A glutamate jutted from one helix of the target, an ATP-binding protein, offering a charged hydrogen-bond partner beside a patch of leucines and a valine. The binder facing this helical site was a nanobody of 113 residues.

Target sequence: MATVELRFSASPEHVRTARLVAAAVARRAGVDESVLDELRLAVGEACSRAVGLHALHGLTSPVRVALTEGEKSFSIEVGDDAPSTVPTARDQSASEAAEGTDELGLAVISGLVDDVEVIADAHGGKIRMSWPTATAVVP

Starting nanobody: QVQLQESGGGLVQAGGSLRLSCAASGNSISDDIVGWYRQAPGKEREFVAAIASFGITNYADSVKGRFTISRDNAKNTVYLQMNSLKPEDTAVYYCASGYGLYWGQGTQVTVSS

Predicted starting complex, target first:
């Protein structure tokens, strides 16, 4: 199991770089070519969300992307430093447009990736996305 | 950088229809989530509808079945078709992308009874 961590300043222009790096690493790890476009889009959405959360909360710390190659899977975790003590503003239908965008981004990522997990920890939130690696035909 | 410009607002009678446009310039928004939001006087801005790449959409419960969001990537434009309008739909409507990093200036929609 090997993990590479990338750190990018919380700005939109670095999201494109993160997408390209993630797709290249995923291909090398054996993720099927047919899902690499969806992987690239999902990583882009997760990174754009993290950048947006940092902007909403006035944070200048980097967004973090961890790429982990497991035995039969490949995972990407996008981490942010946004406060997670209020799990999503409790909105009775009318109050927080910025959070409504956040929830929609999570829904879009879930539509692009079958195995998605949102994790809260002491340093902020993470979105973990996983793909099976290419099934080798046992020779 | 993306610049967003809304248009199509106006005054309409209850039960009527309007179509809003959000034209983008500076960069393509074809890969972006684009959302419509609205803010009535004295209230907080609220989500209305959003569209992602591949045409995946989501709507606020209050507008579902009456409003339709769509995208024309060739024109770099997102639309909000608003049917069966009610006085409570009166608000300034904004489009946004980049998870709230880019906002238009807004277009006023007023629904009279």
């Amino acid at each position: 199991m090997a993990t590479v961590e990338l750190r990018f300043s919380a700005s939109p222009e670095h999201v494109r770089t993160a997408r390209l790096v993630a797709a290249a690493v995923a291909r090398r790890a054996g993720v099927d070519e047919s899902v690499l476009d969806e992987l690239r889009l999902a990583v882009g959405e997760a990174c754009s969300r993290a950048v947006g959360l940092h902007a909403l909360h006035g944070l200048t710390s980097p967004v973090r992307v961890a790429l982990t190659e497991g035995e039969k899977s490949f995972s990407i975790e996008v981490g942010d430093d946004a406060p997670s003590t209020v799990p999503t503003a409790r909105d009775q239908s009318a109050s927080e447009a910025a959070e409504g965008t956040d929830e929609l981004g999570l829904a879009v990522i879930s539509g692009l990736v079958d195995d998605v997990e949102v994790i809260a920890d002491a340093h902020g939130g993470k979105i973990r996305m996983s793909w099976p690696t290419a099934t080798a035909v046992v020779p | 950088q993306v610049q967003l410009q809304e248009s199509g607002g106006g005054l309409v009678q209850a039960g009527g229809s309007l179509r809003l446009s959000c034209a983008a310039s500076g960069n393509s928004i074809s890969d972006d989530i684009v959302g419509w939001y609205r803010q009535a006087p004295g209230k907080e801005r609220e989500f209305v509808a959003a569209i992602a790449s591949f045409g995946i959409t989501n709507y606020a419960d209050s507008v579902k079945g009456r409003f339709t969001i769509s995208r024309d990537n060739a024109k770099n434009t997102v639309y909000l078709q608003m049917n069966s309008l009610k006085p409570e739909d009166t608000a300034v409507y904004y489009c946004a992308s980049g998870y709230g990093l880019y906002w238009g200036q807004g277009t006023q929609v007023t629904v009279s009874s």

Residues are numbered sequentially along each chain, not by an antibody scheme. All structures and changes in binding here came from computation, not from measurement.

In the starting complex, the nanobody's CDR1 and CDR2 loops lay against the target's Leu41, Leu104 and Leu112, while Tyr99 in CDR3 hydrogen-bonded to that glutamate, Glu45. Each mutant carried swaps in the nanobody and was compared with the current lead, the best design up to that point.

## Positions 31 and 33

Per the model, Asp31 to Phe with Ile33 to Asn probably lowered affinity. These CDR1 residues had rested against the target, Asp31 on Leu41 and Ile33 on Glu45 and Leu104. The mutant could not be placed reliably, so its contacts offered no explanation, and the starting design remained the lead.

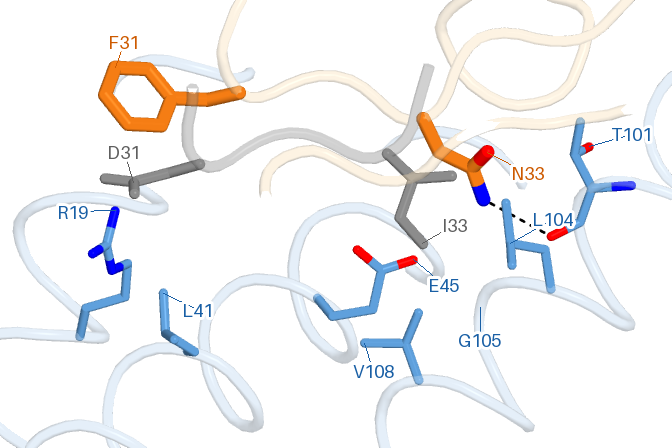
Asp31 to Phe and Ile33 to Asn near the target's Leu41, Glu45 and Leu104, with old side chains gray, new ones orange and target residues blue. Each close-up shows one of several predicted models, with close polar atoms joined by dashes; a bond that most other predictions lack is treated as absent in the text.

## Positions 53 and 56

When Ser53 to Tyr and Ile56 to Leu were introduced into CDR2, predicted binding improved. Ser53 had only grazed the target's Leu41, whereas tyrosine hydrogen-bonded to Glu45 and lay against it and Val108. Leu56 also reached Val108, where isoleucine had made no lasting contact. A hydroxyl-tipped ring suits a carboxylate beside a greasy patch, though either swap could have driven the gain. Both were carried forward.

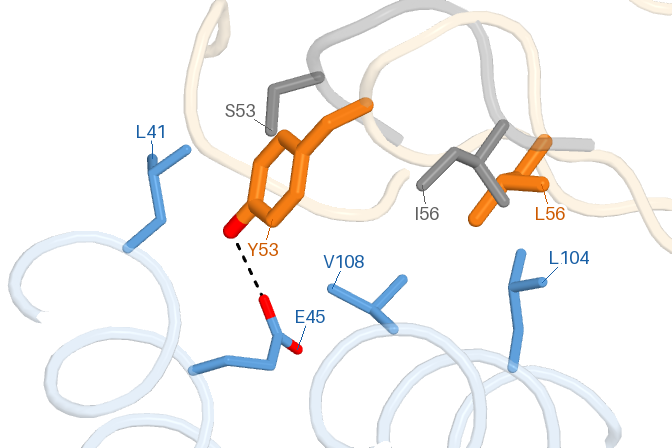
Ser53 to Tyr and Ile56 to Leu, with the target's Glu45 and Val108.

## Position 58

Asn58 to Ser, in CDR2, amounted to a predicted downgrade. Both residues touched the target's Leu104, but only asparagine hydrogen-bonded to the backbone of Gly100. Serine was probably too short to bridge that gap, and Asn58 stayed.

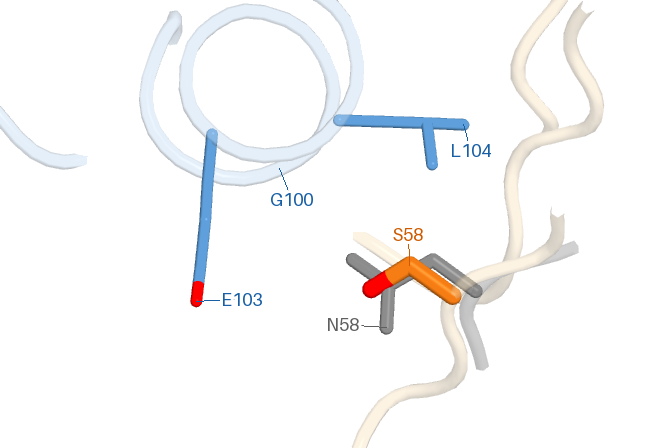
Asn58 to Ser beside the target's Gly100 and Leu104.

## Positions 27 and 99

Asn27 to Tyr with Tyr99 to Leu made no clear difference to modelled complex formation. The CDR1 swap gave up a hydrogen bond to the target's Arg16. In CDR3, Leu99 lost the bond to Glu45 and contact with Ser48 and Arg49, but kept Thr101 and Asp102 and reached the target's Gly52, Leu53 and Ala98. New packing may have offset the missing bonds. The current lead was unchanged.

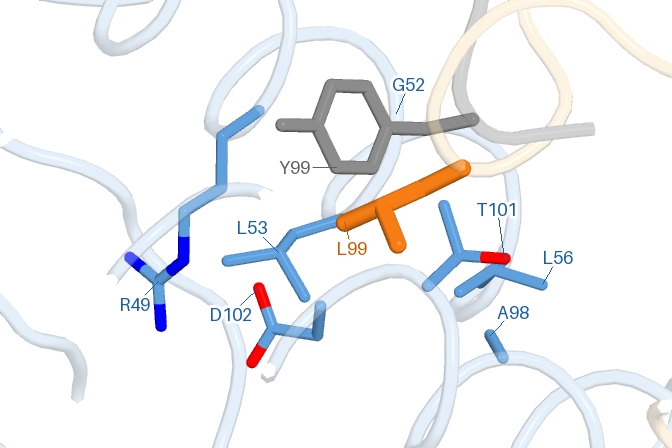
Tyr99 to Leu among the target's Gly52, Leu53, Ala98, Thr101 and Asp102.

## Positions 51 and 99

According to the model, Ile51 to Val with Tyr99 to Arg probably reduced affinity. CDR2 position 51 only skimmed the target's Leu104 either way. Arg99 formed salt bridges with Glu45 and Asp102, but sat close to the target's positive Arg49 and lost much of tyrosine's packing. The nanobody's Tyr37 and Tyr53 also lost their hydrogen bonds to Thr101 and Glu45. The salt bridges apparently could not repay these costs, and the pair was dropped.

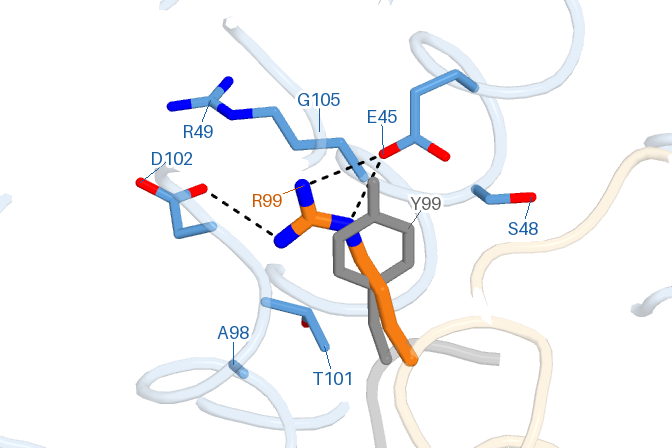
Tyr99 to Arg near the target's Glu45, Arg49 and Asp102.

## Positions 53 and 102

With Tyr53 to Phe and Tyr102 to Met in the current lead, computed binding weakened. Phe53 lay against the target's Leu41, Val108 and Leu112 but, lacking a hydroxyl, could not bond to Glu45. In CDR3, methionine lost Tyr102's contact with the target's Pro12. Either loss could have mattered, and both tyrosines were retained.

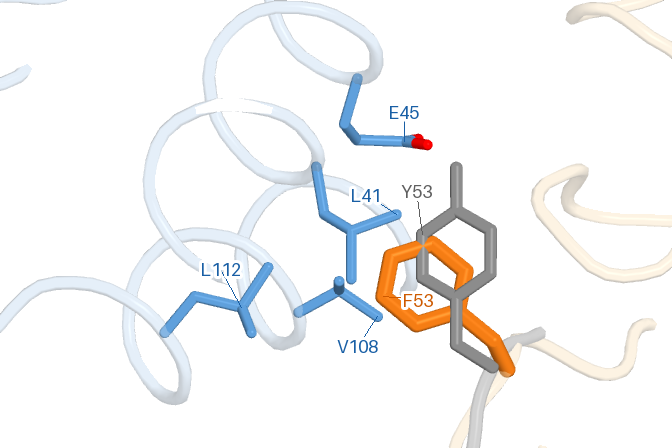
Tyr53 to Phe with the target's Leu41, Glu45, Val108 and Leu112.

## Positions 50 and 54

Ala50 to Gly with Phe54 to Ile counted as a predicted upgrade. Position 50 made only glancing contact before and after. Phe54 had touched the target's Leu41 and Leu112, while isoleucine touched Val108 and Leu112, and the nanobody's Leu56 gained Ala107. The smaller residues may have let CDR2 settle closer to that helix, though their contributions were not separated. This mutant became the current lead.

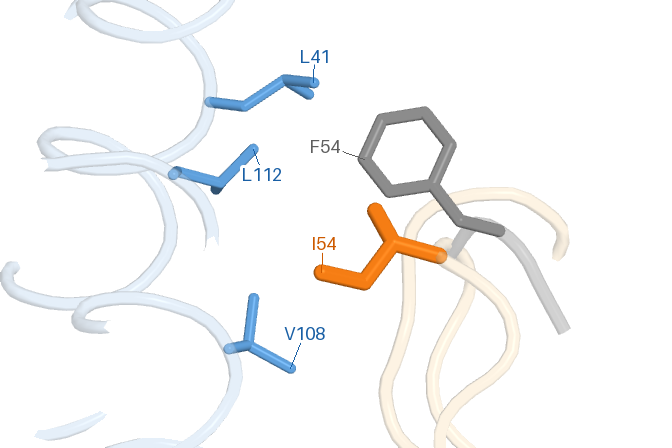
Phe54 to Ile near the target's Leu41, Val108 and Leu112.

## Positions 33 and 54

Ile33 to Thr with Ile54 to Leu brought a large loss in modelled complex formation. Thr33 kept isoleucine's contacts with the target's Thr101 and Leu104 and hydrogen-bonded to Glu45, but the nanobody's Tyr53 lost its hold on that glutamate. Leu54 slipped away from Val108 and Leu112. The new bond seemed merely to replace an existing one while packing suffered, and neither swap was kept.

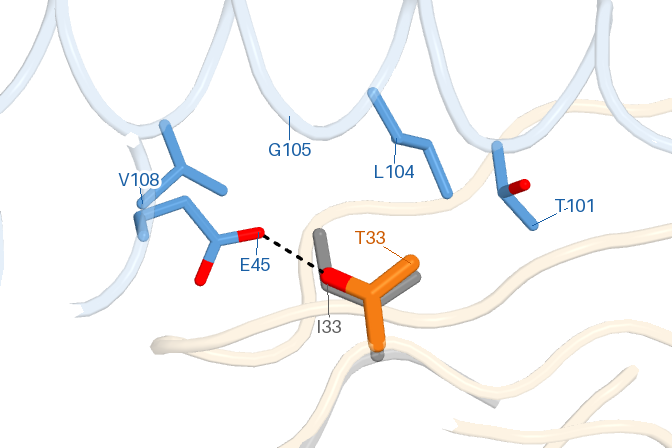
Ile33 to Thr beside the target's Glu45, Thr101 and Leu104.

## Position 52

Per the model, Ala52 to Ser probably boosted affinity. Both of these small CDR2 residues sat against the target's Leu104, and no new bond to the target appeared, so the contacts did not explain the gain. Ser52 joined the current lead.

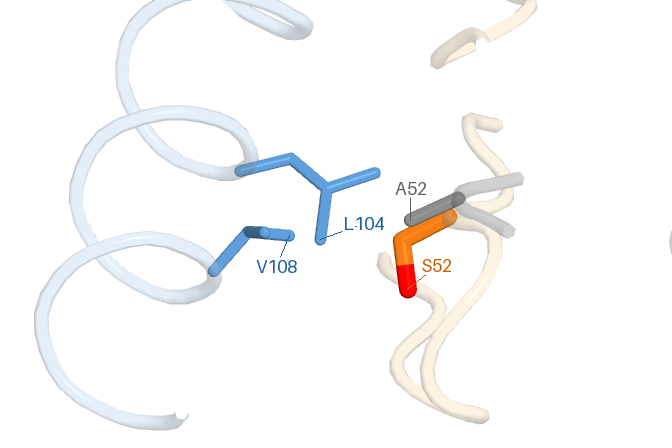
Ala52 to Ser near the target's Leu104 and Val108.

## Position 102

When Tyr102 to Trp was introduced, predicted binding was essentially unchanged. In the current lead, tyrosine only brushed the target's Pro12, and the larger ring made fuller contact. Extra packing at this edge of the site seemed to be worth little, so Tyr102 stayed.

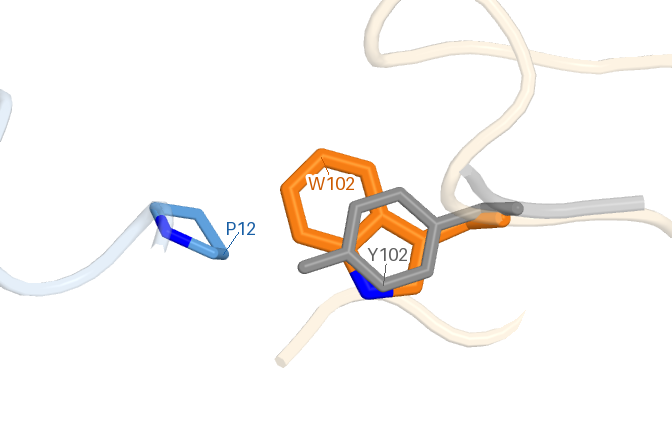
Tyr102 to Trp beside the target's Pro12.

## Positions 35 and 99

Gly35 to Ile with Tyr99 to Lys was a steep predicted downgrade. In CDR1, Ile35 pressed against the target's Thr101, which glycine had scarcely reached. Lys99 formed a salt bridge with Glu45 and kept Ser48, but gave up Arg49, Thr101, Asp102 and Gly105. The nanobody's Ile33 lost Thr101, and Tyr37 lost a bond to the backbone of Ala97. Crowding at 35, a poor substitute for the ring at 99, or both could have been responsible. The mutant was discarded.

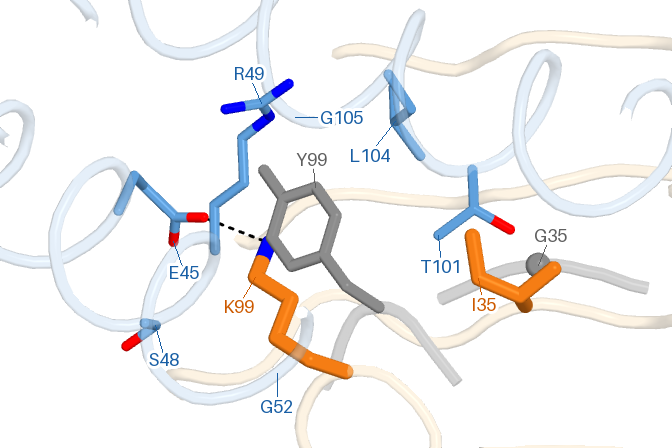
Gly35 to Ile and Tyr99 to Lys near the target's Glu45, Ser48 and Thr101.

## Position 33

Ile33 to Pro meant a large loss for computed complex formation. Isoleucine had nestled among the target's Glu45, Thr101, Leu104 and Val108, whereas proline only grazed Thr101. The nanobody's Tyr53 traded its bond to Glu45 for one to the backbone of Leu41, and Leu56 lost Ala107. Ile33 thus appeared to fill a central space and support its neighbours, although proline may also have distorted the loop. Isoleucine stayed.

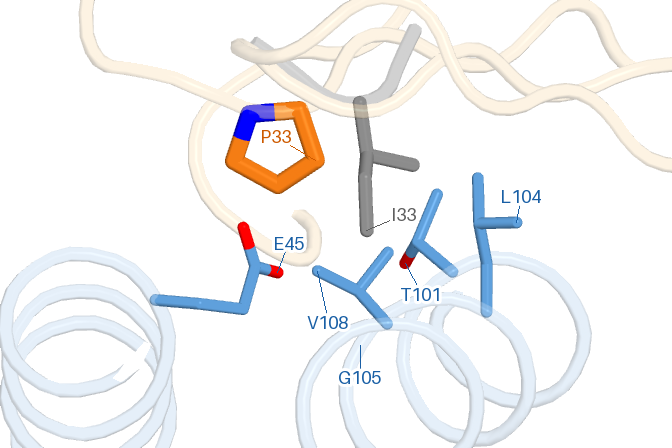
Ile33 to Pro among the target's Glu45, Thr101, Leu104 and Val108.

## Position 56

The model suggested that Leu56 to His lowered affinity. Leucine had covered the target's Ala107 and Val108, but histidine kept only Ala107. The nanobody's Asn58 gained a hydrogen bond to Glu103, while Ser52 lost Leu104 and Trp103 lost Ala97. A polar ring probably fitted this nonpolar surface less well, and Leu56 was retained.

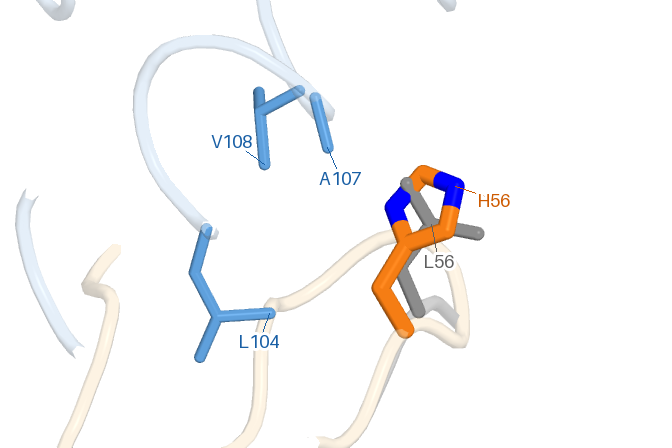
Leu56 to His beside the target's Ala107 and Val108.

## Position 54

When Ile54 to Glu entered the current lead, predicted binding weakened sharply. Glutamate abandoned the target's Val108 and only brushed Leu112, while the nanobody's Tyr53 let go of Glu45 and Ser52 of Leu104. A carboxylate finds no partner on a hydrophobic patch, which may have unsettled the whole loop. The swap was dropped.

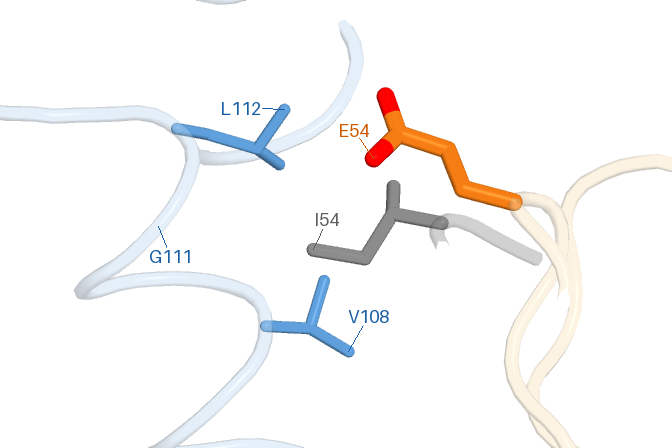
Ile54 to Glu near the target's Val108 and Leu112.

## Positions 54 and 58

Ile54 to Leu with Asn58 to Met came out as a predicted downgrade. Leu54 kept the target's Val108 and added Leu112. Met58 lay along Glu103 and Leu104 but lacked asparagine's bond to the Gly100 backbone, and the nanobody's Tyr53 lost Leu41. The missing bond was a plausible cost, but this pair could not establish it. The current lead stood.

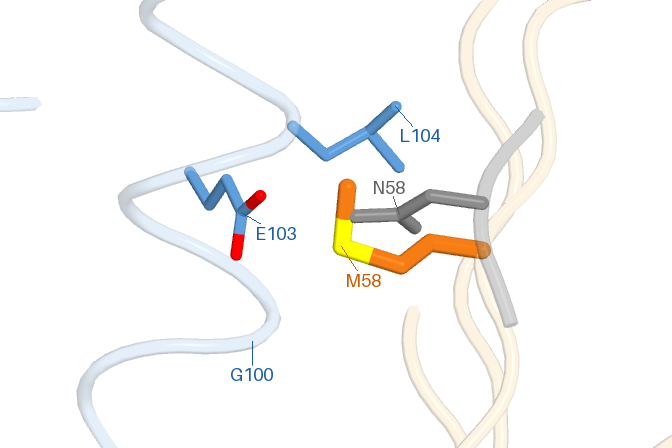
Asn58 to Met beside the target's Gly100, Glu103 and Leu104.

## Position 54 on its own

Ile54 to Leu alone produced a loss in modelled complex formation. Leucine again touched the target's Val108 and Leu112, while the framework's Trp103 lost Ala97. These contacts gave no clear reason, though isoleucine's branching near the backbone may have suited the loop better. This swap could therefore account for the preceding loss without Met58, and for part of the larger one seen with Thr33. Ile54 stayed.

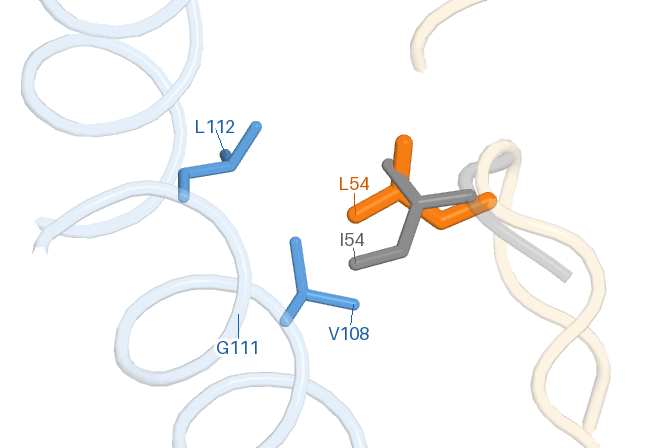
Ile54 to Leu with the target's Val108, Gly111 and Leu112.

## Positions 56 and 102

Per the model, Leu56 to Phe with Tyr102 to Met probably cut affinity severely. Phe56 touched the target's Ala107 and Val108 just as leucine had, and Met102 gave up only a faint contact with Pro12. Such small changes did not explain so large a drop, and neither swap was kept.

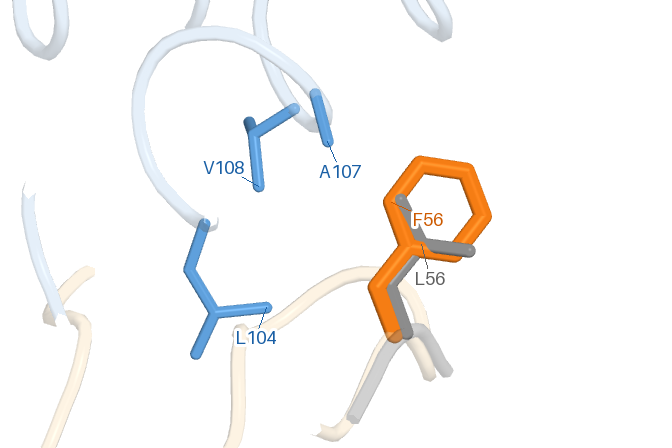
Leu56 to Phe near the target's Leu104, Ala107 and Val108.

## What this target wanted

The best design overall was the lead that had gained Ser52. It carried five swaps, all in CDR2: Ala50 to Gly, Ala52 to Ser, Ser53 to Tyr, Phe54 to Ile and Ile56 to Leu. Its interface was modelled with confidence, and it was predicted to bind far better than the starting nanobody.

Final nanobody: QVQLQESGGGLVQAGGSLRLSCAASGNSISDDIVGWYRQAPGKEREFVAGISYIGLTNYADSVKGRFTISRDNAKNTVYLQMNSLKPEDTAVYYCASGYGLYWGQGTQVTVSS

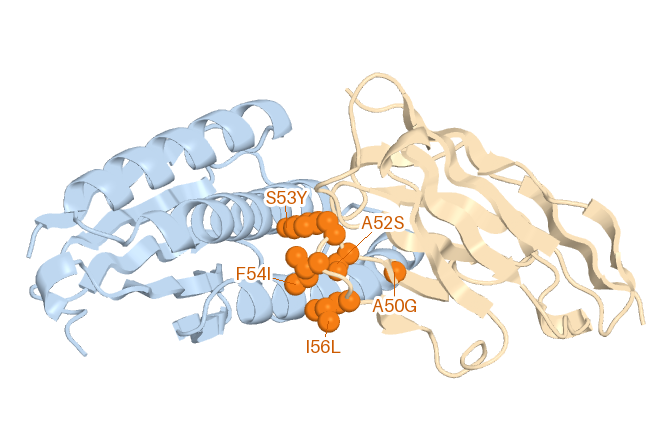
The whole final complex, with the target pale blue, the nanobody pale orange and side chains that differ from the start shown as orange spheres.

The predictions favored tyrosines at nanobody positions 53 and 99, each combining packing with a hydrogen bond to the target's Glu45, although leucine at 99 was tolerated in one pair. They favored aliphatic side chains against the helix bearing Leu104, Ala107 and Val108, specifically Ile33, Ile54 and Leu56, with small residues at 50 and 52. Asn58 supplied a bond to the target's Gly100 backbone, and the framework's Tyr37 held Ala97 and Thr101. Enlarging the ring at nanobody position 102 offered little.

The predictions argued against proline at 33, glutamate or even leucine at 54, histidine at 56 and serine at 58. With less certainty, because the swaps came in pairs, they also disfavored polar residues at 33, bulk at 35, phenylalanine at 53 or 56, positive charge at 99 and methionine at 102. Above all, they favored keeping Tyr53 bonded to the target's Glu45: every mutant seen to break that bond was predicted to bind less well.